Engineer: Which surface of the target does this antibody Fv cover? The target is a bacterial 2-amino-4-hydroxy-6-hydroxymethyldihydropteridine diphosphokinase.

Target sequence: MRAVLSIGSNMEDRRALLQTVFDEFAAETVAASPVFATPPWGVTDQDEFLNAVLIVDVECTPLELLRRGQKLEEAAERVRVRHWGPRTLDVDIVQIDGVTSDDPELTLPHPYAHERAFVLVPWLAADEHARLNGTPVRELIAGLDEDEVAAVKEVG

Starting heavy (HC) and light (LC) variable domains: VH: QVQLQQSGAELVRPGTSVKMSCKAAGYNFISFPMGWIKQRPGHGLEWIGDIYQHIGLTNYNEKFKVKATLTADTSSVTAYMQLSSLTSEDSAIYYCTRKDEDKKGYWGQGTLVTVSA VL: DIVMTQSPSSLAMSVGQKVTLSCKSSQSLLYSERNNNKLAWYQQKPGQSPKMLVYFATNRQSGVPDRFIGSGSGTDFTLTISSVQAEDLADYFCQQRLKRPKTFGAGTKLELK

Structure prediction before any mutation:
Amino acid sequence: MRAVLSIGSNMEDRRALLQTVFDEFAAETVAASPVFATPPWGVTDQDEFLNAVLIVDVECTPLELLRRGQKLEEAAERVRVRHWGPRTLDVDIVQIDGVTSDDPELTLPHPYAHERAFVLVPWLAADEHARLNGTPVRELIAGLDEDEVAAVKEVG
Amino acid sequence: QVQLQQSGAELVRPGTSVKMSCKAAGYNFISFPMGWIKQRPGHGLEWIGDIYQHIGLTNYNEKFKVKATLTADTSSVTAYMQLSSLTSEDSAIYYCTRKDEDKKGYWGQGTLVTVSA
Amino acid sequence: DIVMTQSPSSLAMSVGQKVTLSCKSSQSLLYSERNNNKLAWYQQKPGQSPKMLVYFATNRQSGVPDRFIGSGSGTDFTLTISSVQAEDLADYFCQQRLKRPKTFGAGTKLELK
């Protein structure tokens, strides 16, 4: 099945955390975006968030894919506890081709992806033909606030 | 400090095309869309469209969707606008405009296009 | 399209007088997610390109004298020049930036007596 994953981290070692996801799915990745940064909203002393999108072909169920992402999130949390302080890795399933779900544990498509520039901008960078539930991602980005879109910056 | 340097004035004939440039300097180039504005005496300021240059996303005012084509070259930090099928109504000053990281607005000096039979 | 209406169309003032320029939009410009109004004010002197004075309706761009004061919210906005100077002779435009196309008002011409 083909899935779109949105990954993010705002912690001190956030590039390394994103890399654990890239490594886990390396053999299954059809396309990956560059890494993007956004400034923290409402908190001036917090590091920038890093975000990326992976498009993967996987031979597992939607719940098994969710579990794979959760294991990576849990591994990131175990490292954090030893080092004192907040560290997060988020692995979200945005869409699975041909699958819809109203399950509160795995709602598909992701209910908020359509309004999140940090999901949509990297997704378009990974796939210029990207569609969220049939709607072109470029149309969704065009409908977002210009300052929200501009805040999602590719990092080199 | 952000600076937007536009290409020089154009004197062109009806029915032809013109392509103008807007080069950005003094700025980390990848973050902000480049907007384009038409100013004609008696018609005020009209927003033509914008481009998010690093992802190639273009947005047009419907009035200009056929008339204008926006492109960018991210390696040279230069935005372009091409106007096609020129008529006397296209005689105007055309500006590029951009915000920076601090929400500051910047405008190029303008490119005068004169369409004359 | 969001229509922007400016008034007056022109105004003649003496140095030192207070000037208030009006800009009204056909729809609210409030971006409730961030609690800001997507309205900018520009000054254009003869023979020059426009210069931004105010963003988000009330925020003065750096380098702009503190006599320029943006206020208002929703659909009703003002630019106040608390004590007009000779160099303020210009056209003034508002622009909404909430929705594409990012429309401008017709402008107010400020002249000195």

Analyst: Mainly the helices and loops near its C-terminus, including an acidic run of Asp145, Glu146, Asp147 and Glu148, with Ile141 and Val149 nearby. All structures and binding effects here are computed, not measured. Numbering is sequential along each chain, not by an antibody scheme. Binder residues carry HC or LC; unlabelled residues are the target's.

Engineer: Characterise the binding outcome of HC His54→Gln.

Analyst: Predicted binding improves. In CDR-H2, the histidine only grazes Phe36, Val152 and Glu154. Glutamine rests against Phe36, Lys153 and Glu154 and hydrogen-bonds to the backbone of Val152 and Glu154. Its flexible amide probably suits this loop's exposed backbone. This design becomes the baseline.

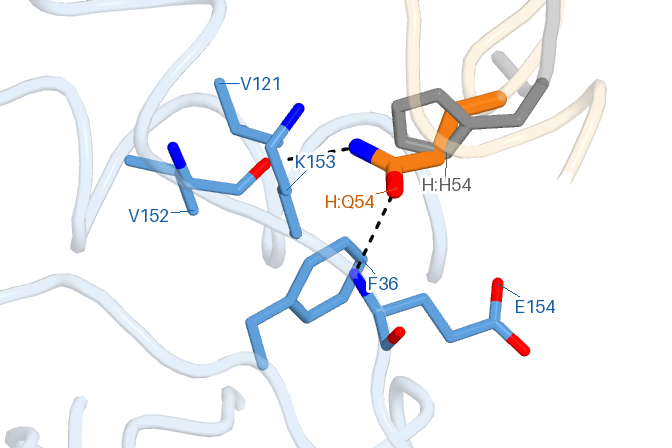
HC His54→Gln near Phe36, Val152 and Glu154, with the old side chain gray, the new one orange and target residues blue. Dashes in these pictures mark polar contacts in a single prediction; some don't hold up in repeat predictions, and the text doesn't count them.

Engineer: Is HC Ile55→Glu expected to increase affinity?

Analyst: No, a large decrease is expected. This CDR-H2 isoleucine sits against Val121, Leu124, Ala125 and Ile141, whereas the glutamate design has no reliable docked position. Burying a charge in that hydrophobic patch is probably too costly.

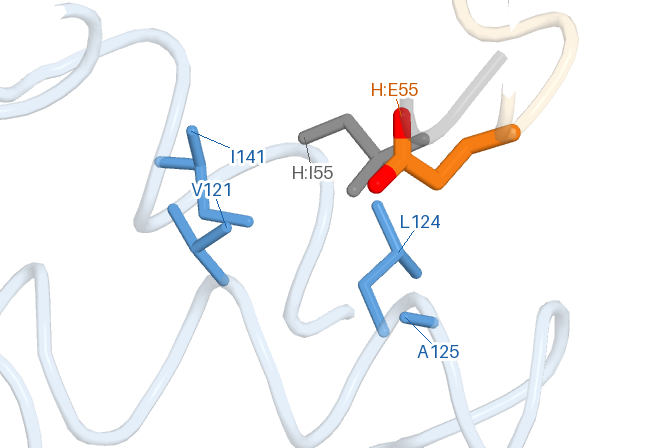
HC Ile55→Glu, overlaid on the earlier pose, with Val121, Leu124, Ala125 and Ile141.

Engineer: For tighter binding, is HC Gln54→Phe/HC Glu101→Asp/LC Asn36→Gln/LC Lys102→Phe worth synthesizing?

Analyst: No, it is predicted to bind worse. HC Phe54 keeps contact with Phe36 but loses the backbone hydrogen bonds, and LC Phe102 touches Glu146 without the former salt bridge. HC Asp101 still pairs with Lys153, and LC position 36 stays uninvolved. The lost polar contacts may matter, but no single change can be blamed.

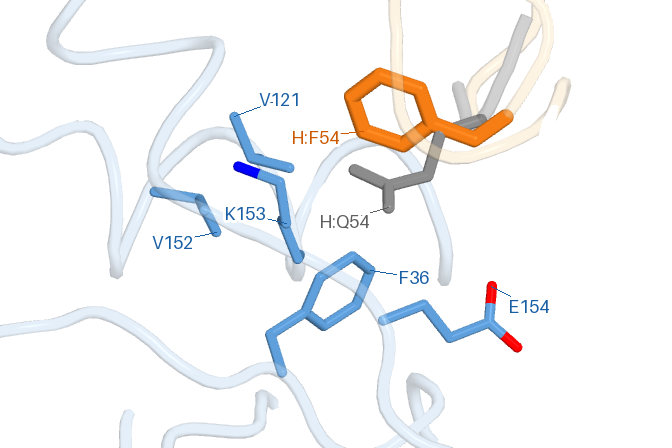
HC Gln54→Phe beside Phe36, Val152, Lys153 and Glu154.

Engineer: How would HC Leu57→Asp alter engagement with the target?

Analyst: Modelled engagement weakens sharply. The CDR-H2 leucine lies against Arg138 and Ile141; with aspartate, no dependable pose emerges. Despite the nearby positive charge, this position seems to need nonpolar contact with Ile141 and the arginine's hydrocarbon stem.

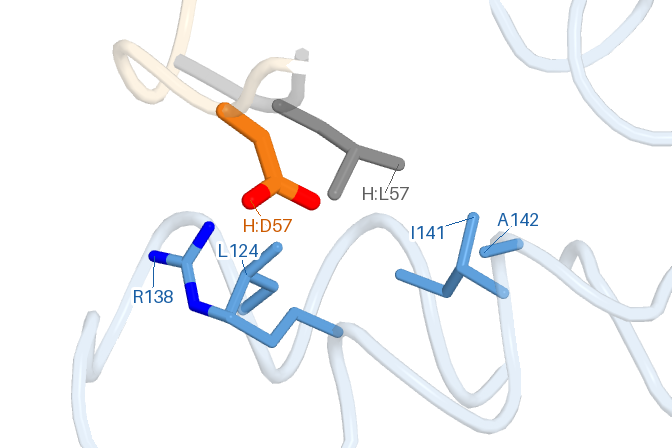
HC Leu57→Asp, overlaid on the earlier pose, with Arg138 and Ile141.

Engineer: Characterise the effect of LC Lys102→His.

Analyst: Predicted binding is about the same, so the baseline stands. The CDR-L3 lysine forms a salt bridge with Glu146, which histidine hardly reaches. HC Lys99 and LC Arg97 also pair with that glutamate, perhaps making this bridge dispensable.

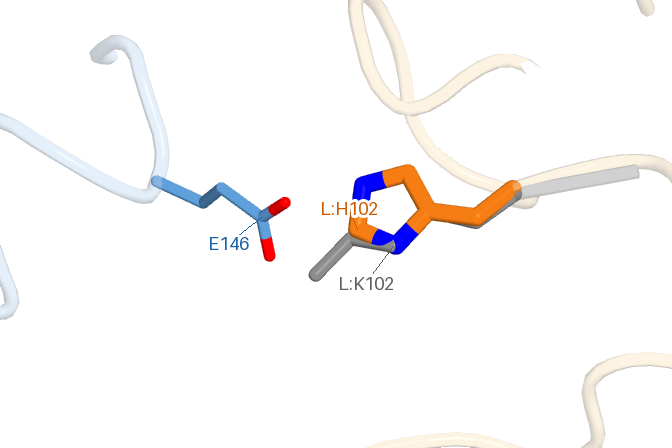
LC Lys102→His next to Glu146.

Engineer: Is HC Ser31→Ala expected to raise affinity?

Analyst: No, little difference is expected, and serine stays. Both residues touch Lys153 from CDR-H1 and hydrogen-bond to it through their own backbone, so the serine hydroxyl apparently adds little.

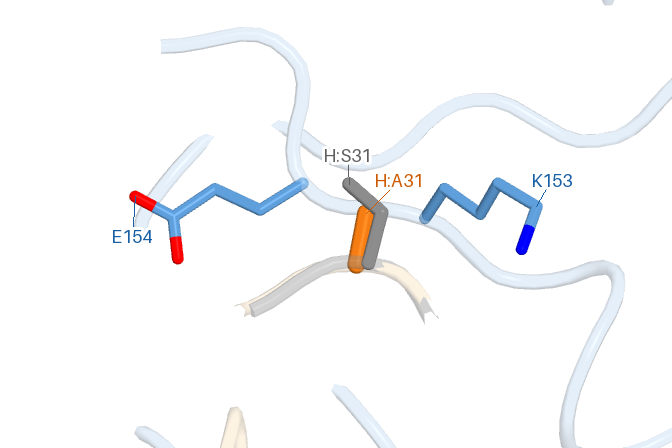
HC Ser31→Ala beside Lys153 and Glu154.

Engineer: Is HC Tyr52→Phe/HC Lys99→Asn/LC Arg34→Trp/LC Arg97→Thr worth making?

Analyst: No, predicted binding is weaker. Salt bridges disappear from HC Lys99 to Glu146 and Asp147, from LC Arg97 to Glu146, and from LC Arg34 to Glu148. LC Trp34 does hydrogen-bond to Glu148, HC Phe52 still meets Val149, and HC Lys103 picks up Glu146 and Asp147. Even so, removing three positive charges opposite an acidic surface plausibly costs more.

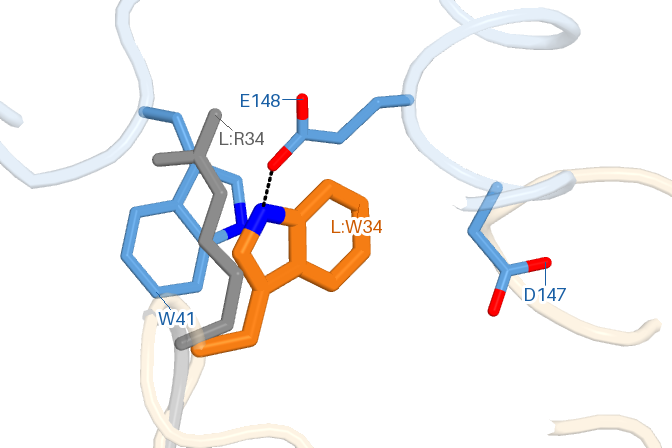
LC Arg34→Trp with Trp41, Asp147 and Glu148.

Engineer: How would HC Gln54→Phe alone affect engagement?

Analyst: It weakens in the prediction. The ring contacts Phe36 and Val121 but cannot replace glutamine's hydrogen bonds to Val152 and Glu154, and HC Ser31 loses its bond to Lys153. Backbone hydrogen bonding appears more valuable here than hydrophobic bulk.

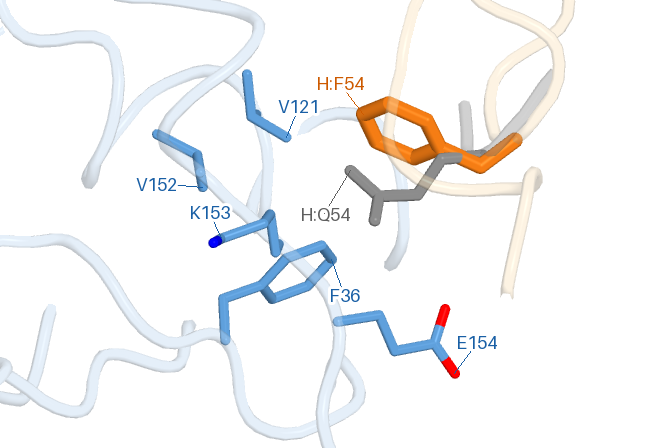
HC Gln54→Phe among Phe36, Val121, Val152 and Glu154.

Engineer: Characterise the outcome of HC Phe32→Trp/HC Tyr52→His/LC Tyr31→Phe/LC Lys102→Tyr.

Analyst: Computed binding is roughly unchanged, and the baseline holds. HC Trp32 trades Lys153 for Asp147 and Ala150, while HC His52 only brushes Val149. LC Phe31 lacks the tyrosine's hydrogen bond to Glu148, and LC Tyr102 gives up the Glu146 salt bridge. New packing may offset these losses, though the individual effects cannot be separated.

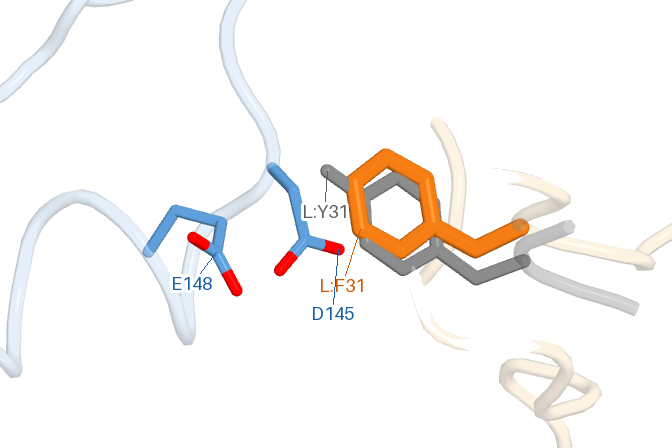
LC Tyr31→Phe against Asp145 and Glu148.

Engineer: Is HC Tyr52→Val expected to increase affinity?

Analyst: No, a decrease is expected. The CDR-H2 tyrosine leans on Val149, while valine scarcely reaches it, probably leaving a gap. Histidine also made little contact in a design that held level, but its accompanying changes may have compensated.

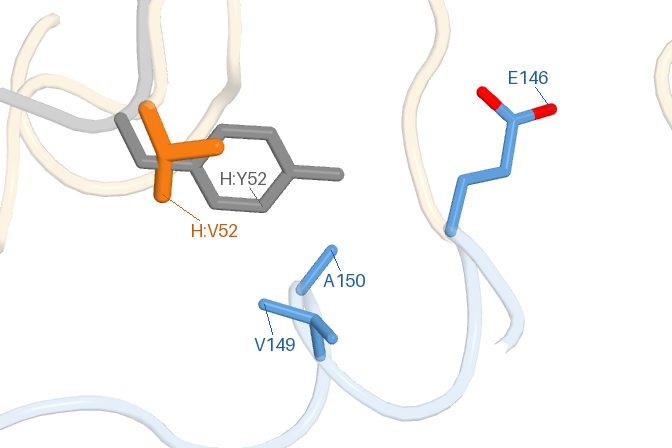
HC Tyr52→Val near Glu146, Val149 and Ala150.

Engineer: Would LC Arg34→Tyr be worth synthesizing?

Analyst: No, it is modelled as a weaker binder. The CDR-L1 arginine lies against Trp41 and forms a salt bridge with Glu148. Tyrosine touches Gly42 and hydrogen-bonds to Glu148, but loses Trp41 and the charge pairing. Arginine's flat, positive tip likely suits both the aromatic and the acidic partner.

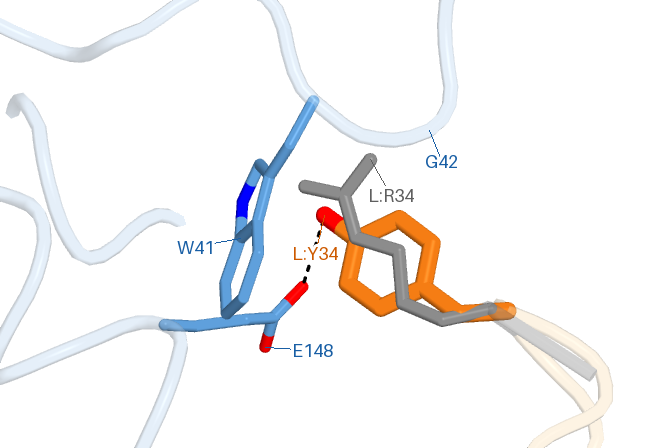
LC Arg34→Tyr with Trp41, Gly42 and Glu148.

Engineer: What would HC Ser31→Trp do to engagement?

Analyst: Predicted engagement strengthens. Tryptophan keeps contact with Lys153 and swaps the hydrogen bond to it for one to the Glu154 backbone. HC Ile30 now reaches Glu154, although HC Lys99 loses its Asp147 bridge. Since alanine made little difference, the large ring's extra reach is the likely advantage. This is the new baseline.

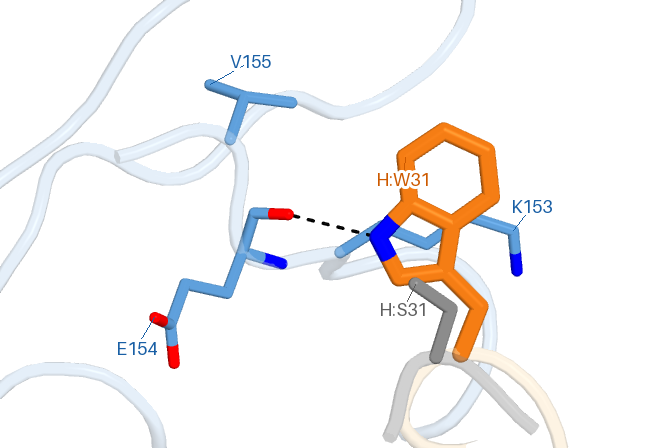
HC Ser31→Trp beside Lys153, Glu154 and Val155.

Engineer: Characterise the binding outcome of HC Phe29→Asp.

Analyst: Predicted binding stays about level, so the baseline is kept. The CDR-H1 phenylalanine has no stable target contact, whereas aspartate forms a salt bridge with Lys153. The binder shifts, however, and HC Trp31 gains packing but loses its hydrogen bond to Glu154. These effects may cancel.

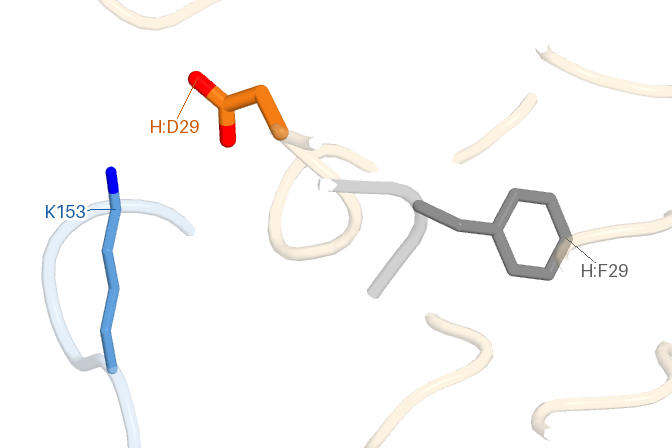
HC Phe29→Asp near Lys153, with the old binder overlaid on the new pose.

Engineer: Is HC Phe29→Asp/HC Phe32→His/HC Gly56→Asn/HC Leu57→Val expected to increase affinity?

Analyst: Yes, an increase is expected. The binder shifts, and HC His32 hydrogen-bonds to Asp147 and touches Ala150, where phenylalanine only skimmed Lys153. HC Asn56 adds a bond from its backbone to Arg138, and HC Val57 preserves the nonpolar contact with Arg138 and Ile141. HC Asp29 has no lasting contact, and HC Trp31 again exchanges its hydrogen bond for packing. The new bonds may help, but credit belongs to the whole set, which becomes the baseline.

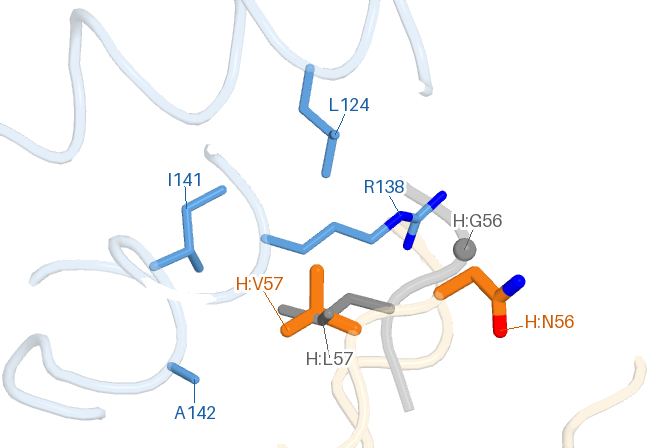
HC Gly56→Asn/HC Leu57→Val near Leu124, Arg138, Ile141 and Ala142.

Engineer: Is HC Tyr52→Phe/HC Ile55→Val/HC Lys103→Arg/LC Lys38→Ser worth synthesizing?

Analyst: No, it is predicted to bind far worse. LC Ser38 loses the lysine's salt bridges to Asp145 and Asp147, and the shorter HC Val55 loses firm contact with Val121 and Ile141. HC Arg103 loosens from Asp147, as does HC His32, while HC Phe52 retains Val149. Both the charged and hydrophobic contacts suffer, so the cause cannot be narrowed to one change.

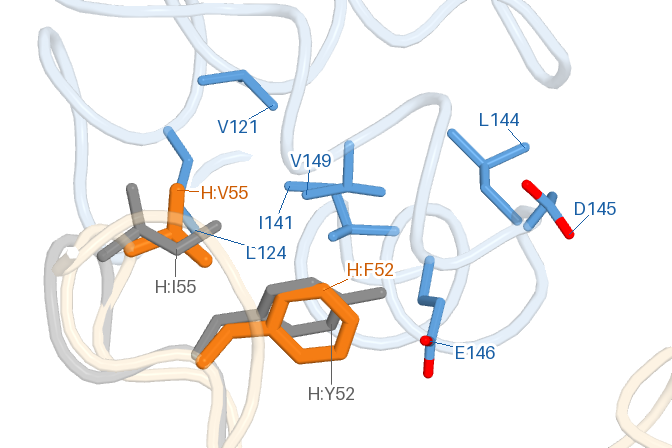
HC Tyr52→Phe/HC Ile55→Val with Val121, Ile141, Glu146 and Val149.

Engineer: Which design is best overall, and what does this target want?

Analyst: The best carries HC Phe29→Asp/HC Ser31→Trp/HC Phe32→His/HC His54→Gln/HC Gly56→Asn/HC Leu57→Val. It is predicted to bind far better than the start, with a confidently modelled interface.

Its sequence: VH: QVQLQQSGAELVRPGTSVKMSCKAAGYNDIWHPMGWIKQRPGHGLEWIGDIYQQINVTNYNEKFKVKATLTADTSSVTAYMQLSSLTSEDSAIYYCTRKDEDKKGYWGQGTLVTVSA VL: DIVMTQSPSSLAMSVGQKVTLSCKSSQSLLYSERNNNKLAWYQQKPGQSPKMLVYFATNRQSGVPDRFIGSGSGTDFTLTISSVQAEDLADYFCQQRLKRPKTFGAGTKLELK

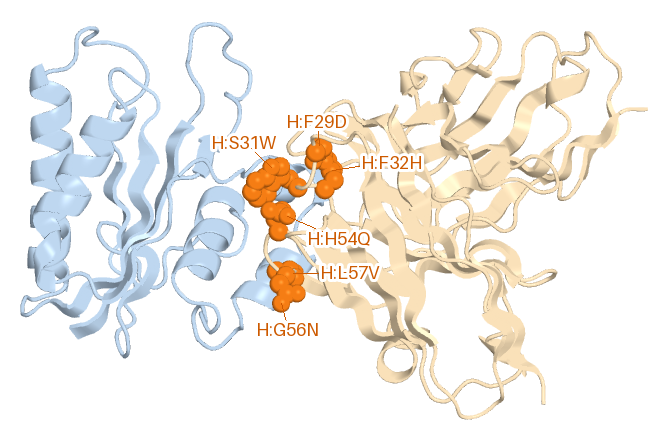
The final complex, with the target pale blue, the binder pale orange and side chains that differ from the start as orange spheres.

Analyst: The predictions favor positive side chains facing the acidic run: HC Lys99, LC Arg34, LC Lys38 and LC Arg97. Only LC Arg34 is tested alone among these, and LC Lys102 appears more replaceable. Over the hydrophobic patch around Val121 and Ile141, they favor HC Ile55 and leucine or valine at HC position 57, with a large ring at HC position 52 against Val149.

Toward the C-terminal loop, they favor HC Trp31 and a polar HC Gln54, although the glutamine's early hydrogen bonds are not evident in the final model. HC His32 and HC Asn56 are supported only as part of their set. Avoid acidic residues at HC positions 55 and 57, valine at HC position 52, phenylalanine at HC position 54, and stripping positive charge from opposite the acidic run.